The target is a GXWXG domain-containing protein from Aspergillus.

Target sequence: MAGPEEQFIQLTKATGLVPESTVENVYNQLKPVPPSFLIGKWDGGDIDTGHIGHKLLKDMKWAGKDFRSVDDGDPIMVYDAEGNRVWREDWGHCSLREMVYRGVTSTAMIYDQKPIFDHFRYVTDNMVAGAMDTPKLFGTKGTYYFYLTRRSSSSL

Starting nanobody, numbered sequentially along the chain: QVQLQESGGGLVQPGGSLTLSCAASGYTPFIYAMGWFRQAPGKENEGVAAIRWSSGRTTYADSVKGRFTISRDNAKDTVYLRMNSLKPEDTAIYYCASSANPDFLDSDNLYWGQGTQVTVSS

All structures and effects on binding described here are computed by a model, not measured.

The first trial is Tyr32Gln, in the binder's CDR1, where the tyrosine lies against the target's Arg88. The variant ranks worse, and the starting sequence remains the working design. The model cannot place the variant reliably, so we can only infer that glutamine is a poor substitute for a broad ring beside arginine.

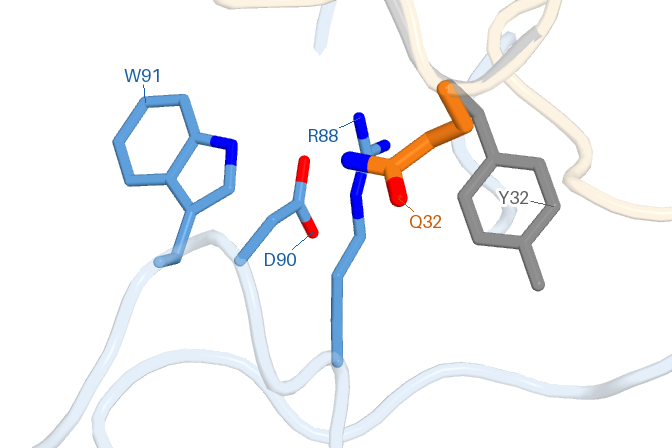
Tyr32Gln overlaid on the earlier pose near target Arg88, Asp90 and Trp91, with the old side chain gray, the new one orange and target residues blue. Throughout, dashed lines are the polar contacts of just the one model drawn; the text goes by what most predictions agree on, which may be fewer bonds.

Pro29Phe changes a CDR1 residue that touches target Leu137 and hydrogen-bonds through its backbone to target Trp91. It scores above the working design and replaces it. Phenylalanine loses that bond but rests against Trp91, Lys114 and Leu137, probably covering this largely nonpolar patch more fully. Binder Asp103 also gains a salt bridge to target Lys61.

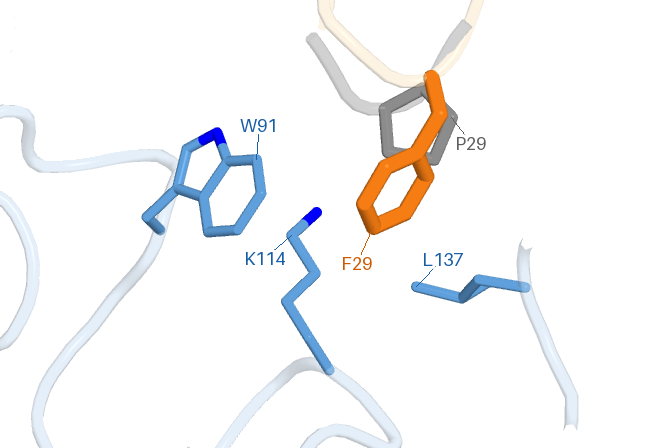
Pro29Phe with target Trp91, Lys114 and Leu137.

In CDR3, Pro102Val replaces a proline that has no lasting contact with the target. Predicted binding gets a large boost, and valine is carried forward. It meets target Val78 and Asp80, so the branched side chain likely buries surface that proline left unused. Several other contacts shift, with binder Asp106 taking over the salt bridge to Lys61.

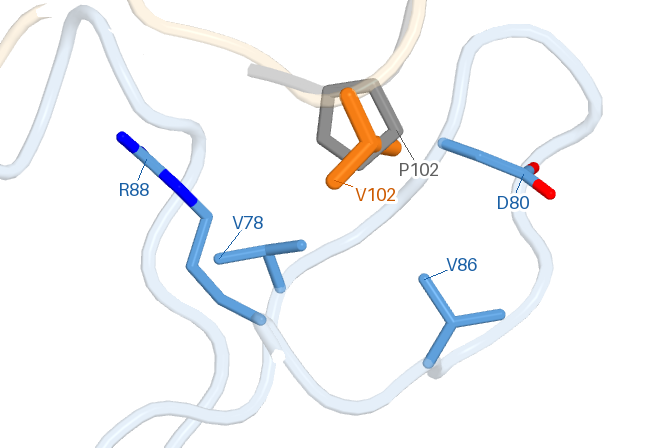
Pro102Val with target Val78, Asp80, Val86 and Arg88.

Phe29Val/Phe30Leu/Tyr32Ser exchanges three CDR1 rings. On the target, Phe29 touches Trp91, Leu137 and Phe138; Phe30 touches Leu56, Met60 and Trp91 and makes a backbone hydrogen bond to Arg88; and Tyr32 leans on Arg88 and hydrogen-bonds to Glu89. The combination ranks far worse and is dropped. No dependable structure emerges. Losing so much aromatic surface is a plausible cause, though no single substitution can be blamed.

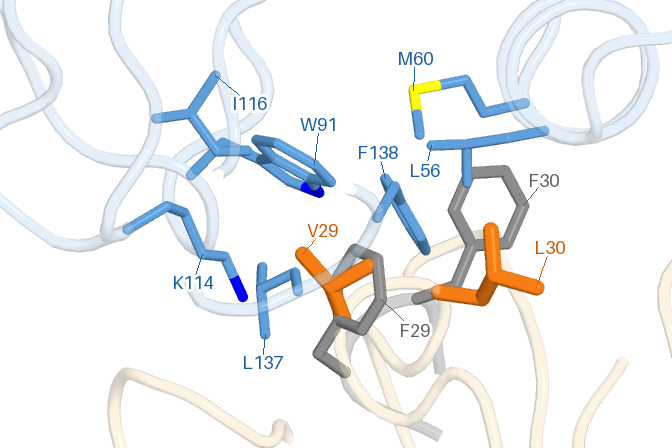
Phe29Val and Phe30Leu with target Leu56, Met60, Trp91, Leu137 and nearby residues.

Tyr27Phe/Ser54Ala/Asp103Ala spans all three CDRs. Tyr27 covers target Ile52, Leu56 and Phe138, while Ser54 grazes target Asp90. Asp103 sits against the target's like-charged Asp80 and hydrogen-bonds to its Ala81 backbone. This variant scores far below the working design and is set aside. Its placement is uncertain. Each substitution removes a polar group, but this trial cannot show which matters.

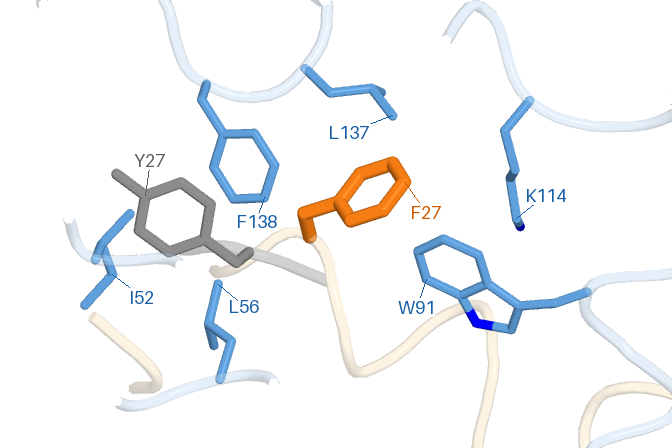
Tyr27Phe overlaid on the earlier pose near target Ile52, Leu56, Leu137 and Phe138.

Next comes Ser54Ala alone, at the CDR2 position that skims target Asp90. The ranking is essentially unchanged, so serine stays. Alanine makes the same marginal contact. The hydroxyl appears dispensable, which points to Tyr27Phe, Asp103Ala or the combination as the cause of the previous drop.

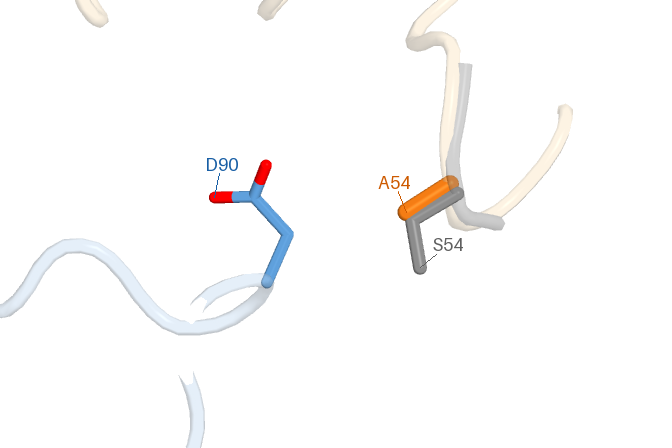
Ser54Ala with target Asp90.

Asn101Tyr alters a CDR3 residue that hydrogen-bonds to the target backbone at Met60 and Tyr79 and touches Lys61. The substitution is predicted to diminish binding and is not kept. Tyrosine bonds to the backbone of Asp80 and Ala81 instead, and binder Asp106 loses its salt bridge. The compact amide probably links the two stretches of target backbone in a way a longer side chain cannot.

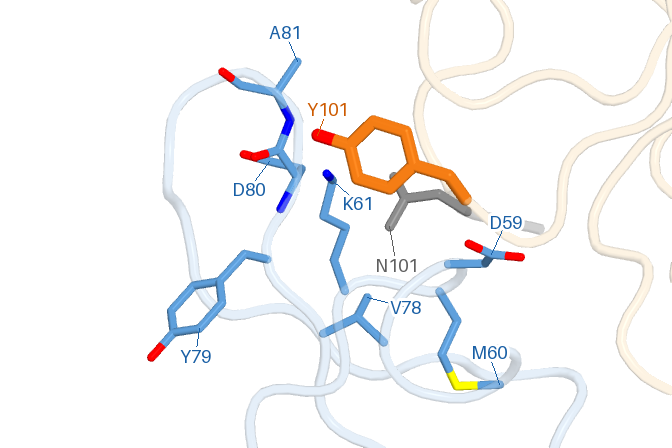
Asn101Tyr with target Met60, Lys61, Tyr79, Asp80 and Ala81.

Asp103Ser returns to the binder aspartate that bonds to the target's Ala81 backbone and lies close to its Asp80. The variant ranks better and becomes the working design. Serine retains the hydrogen bond and contact with Ala81, while likely relieving repulsion from Asp80. The alanine tried earlier also removes the charge, but its side chain cannot form that bond.

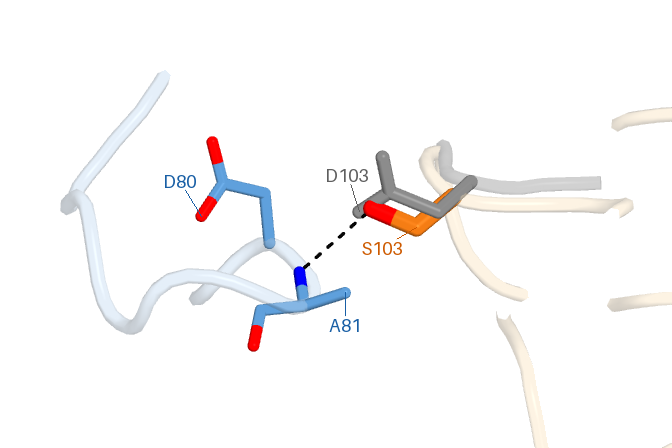
Asp103Ser with target Asp80 and Ala81.

Phe29Trp/Ala100Leu/Phe104Gly involves both CDR1 and CDR3. Phe29 contacts target Trp91, Leu137 and Phe138. Ala100 touches target Asp59 and Met60, with a backbone hydrogen bond to Arg88, and Phe104 has no stable partner. The trio scores above the working design, and all three are adopted.

Trp29 reaches target Pro115, Ile116, Lys136 and Leu137 and restores the backbone bond to Trp91. Leu100 adds target Leu56 to alanine's contacts, while Gly104 remains unengaged. Fuller nonpolar packing may explain the gain, but the credit cannot be divided, especially as binder Asp108 also forms a salt bridge with Lys61.

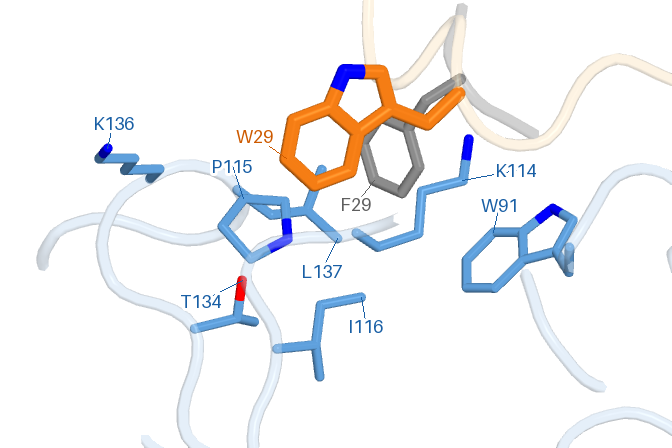
Phe29Trp with target Trp91, Pro115, Ile116, Lys136, Leu137 and nearby residues.

Ile31Tyr/Asn101Arg/Asp108Glu changes three polar links to the target: the backbone bond from Ile31 to Arg88, the bonds from Asn101 to Met60 and Tyr79, and the salt bridge from Asp108 to Lys61. The result ranks worse, leaving the working design as it is. Tyr31 preserves its bond, but Glu108 loses the bridge. Arg101 switches to the Asp59 backbone and brings a positive charge near Lys61. Either of the latter changes could be costly.

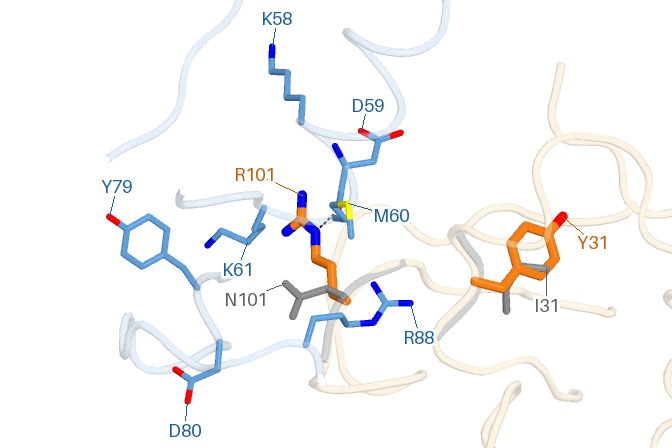
Asn101Arg and Ile31Tyr with target Asp59, Met60, Lys61, Tyr79 and Arg88.

Tyr32Pro replaces the binder ring that now rests on target Arg88 and Asp90. Predicted binding diminishes sharply, and tyrosine is retained. The model finds no trustworthy binding arrangement. Proline lacks the ring's reach and may also distort CDR1.

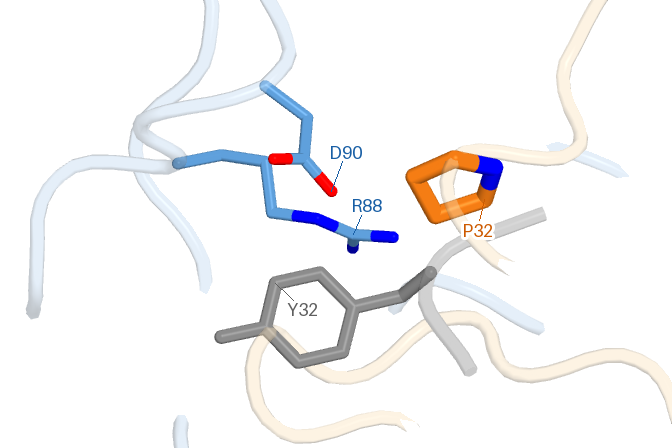
Tyr32Pro with target Arg88 and Asp90.

Tyr27Val tests the CDR1 side chain over target Ile52, Leu56 and Phe138. It scores about level with the working design and is not adopted. Valine touches only Leu56, but binder Trp29 and Phe30 pick up Phe138 as Trp29 gives up some other contacts. These neighbors may compensate for the missing ring. The tyrosine hydroxyl thus seems unnecessary, casting more suspicion on Asp103Ala in the earlier combination.

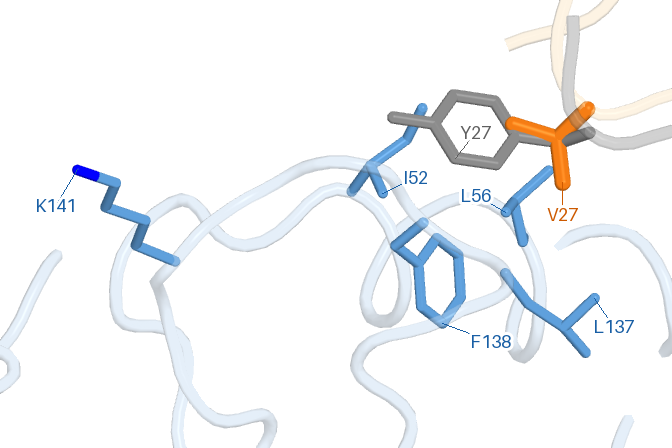
Tyr27Val with target Ile52, Leu56, Leu137, Phe138 and Lys141.

With Tyr32Arg, a positive charge takes the place of the ring beside target Arg88 and Asp90. The variant ranks far worse and is discarded. Its binding geometry is unresolved. Repulsion from Arg88 could contribute, but neutral replacements also rank worse, suggesting that the shared problem is loss of the ring.

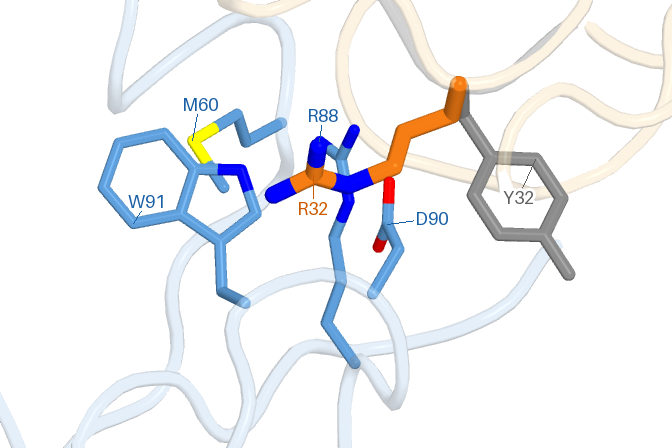
Tyr32Arg overlaid on the earlier pose near target Met60, Arg88, Asp90 and Trp91.

In Phe30Pro/Ser103Lys/Asn109Phe, the original phenylalanine nestles among target Leu56, Met60, Trp91 and Leu137 and bonds through its backbone to Arg88. Ser103 hydrogen-bonds to target Ala81, and Asn109, in CDR3, to target Asp59. The set scores far below the working design and goes no further. No reliable complex is predicted. Removing a central hydrophobic side chain and disturbing the hydrogen bonds could each contribute.

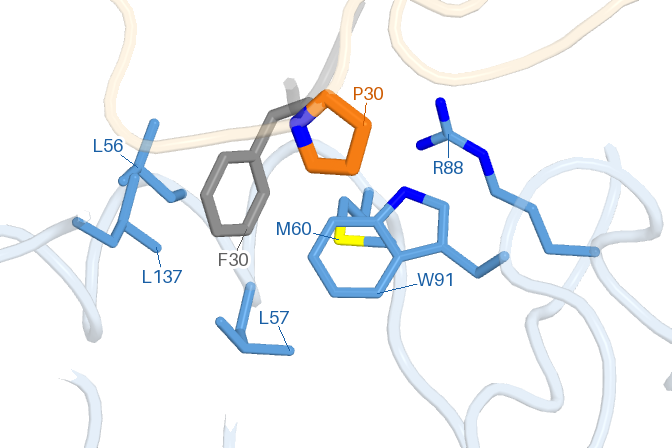
Phe30Pro overlaid on the earlier pose near target Leu56, Met60, Arg88, Trp91 and Leu137.

Tyr32His/Ser103Asn/Asp108Glu makes chemically conservative changes to binder residues that engage target Arg88 and Asp90, Ala81, and Lys61, respectively. Together they are predicted to diminish binding greatly, and none is kept. Asn103 maintains serine's contacts, but His32 touches only Arg88 and Glu108 again lacks the salt bridge. Binder Asn101 also loses its hydrogen bonds. These losses probably add up, although their shares are unknown.

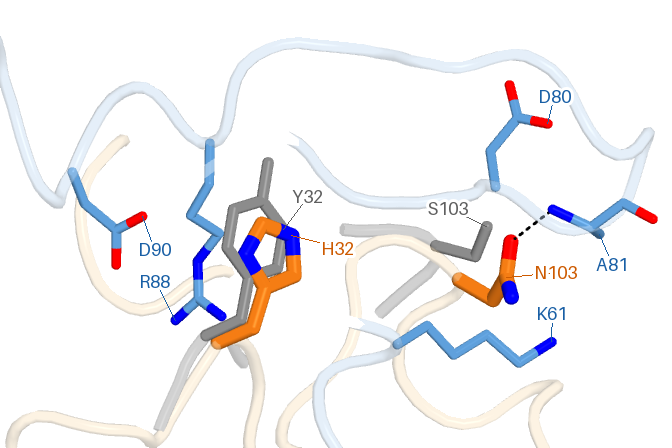
Tyr32His and Ser103Asn with target Lys61, Asp80, Ala81, Arg88 and Asp90.

Tyr32Asp puts a negative charge where the binder's ring meets target Arg88 and Asp90. It ranks far worse, so the working design stands. Aspartate forms a salt bridge with Arg88 but lies near the like-charged Asp90, and binder Trp29 and Asn109 lose hydrogen bonds. The new bridge apparently cannot make up for the ring.

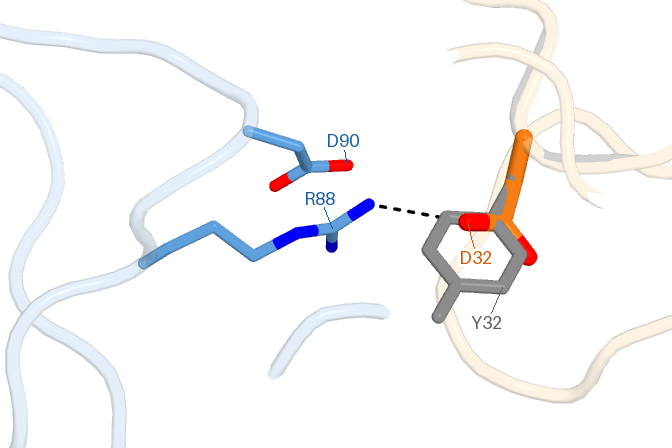
Tyr32Asp with target Arg88 and Asp90, the old binder overlaid on the new pose.

The best design overall carries Pro29Trp/Ala100Leu/Pro102Val/Asp103Ser/Phe104Gly. It ranks far better than the start, and its interface is predicted with confidence.

Final sequence: QVQLQESGGGLVQPGGSLTLSCAASGYTWFIYAMGWFRQAPGKENEGVAAIRWSSGRTTYADSVKGRFTISRDNAKDTVYLRMNSLKPEDTAIYYCASSLNVSGLDSDNLYWGQGTQVTVSS

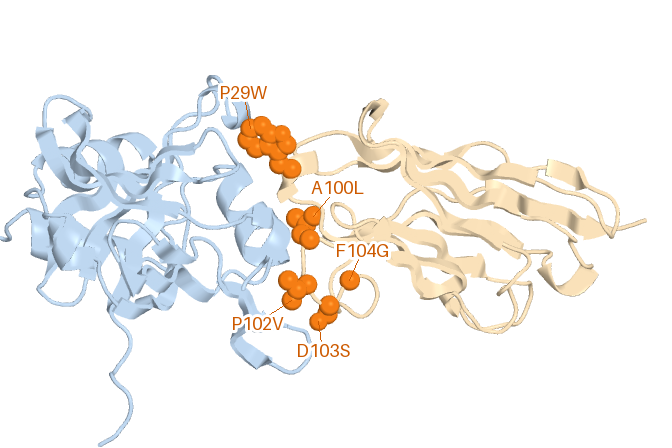
The whole final complex, with the target pale blue, the binder pale orange and side chains that differ from the start as orange spheres.

Against this target, the predictions favor an interface carried by CDR1 and CDR3. Large aromatics at binder positions 29 and 30 cover the nonpolar surface around target Leu56, Met60, Trp91 and Leu137. Valine suits position 102, beside target Val78, and leucine fits at 100, though it was never tested alone. Tyrosine at 32, against target Arg88 and Asp90, outranks every alternative tried. Positions 27 and 54 appear more tolerant.

For the polar contacts, the predictions favor asparagine at binder position 101 and a small, neutral hydrogen-bond donor at 103, both engaging the target backbone. The best model also pairs binder Asp108 with target Lys61, Asn109 and Tyr111 with Asp59, and the backbone at 30, 31 and 100 with Arg88. The results argue against stripping the rings at 29, 30 and 32, lengthening the side chain at 101, or placing a negative charge at 103 beside the target's Asp80.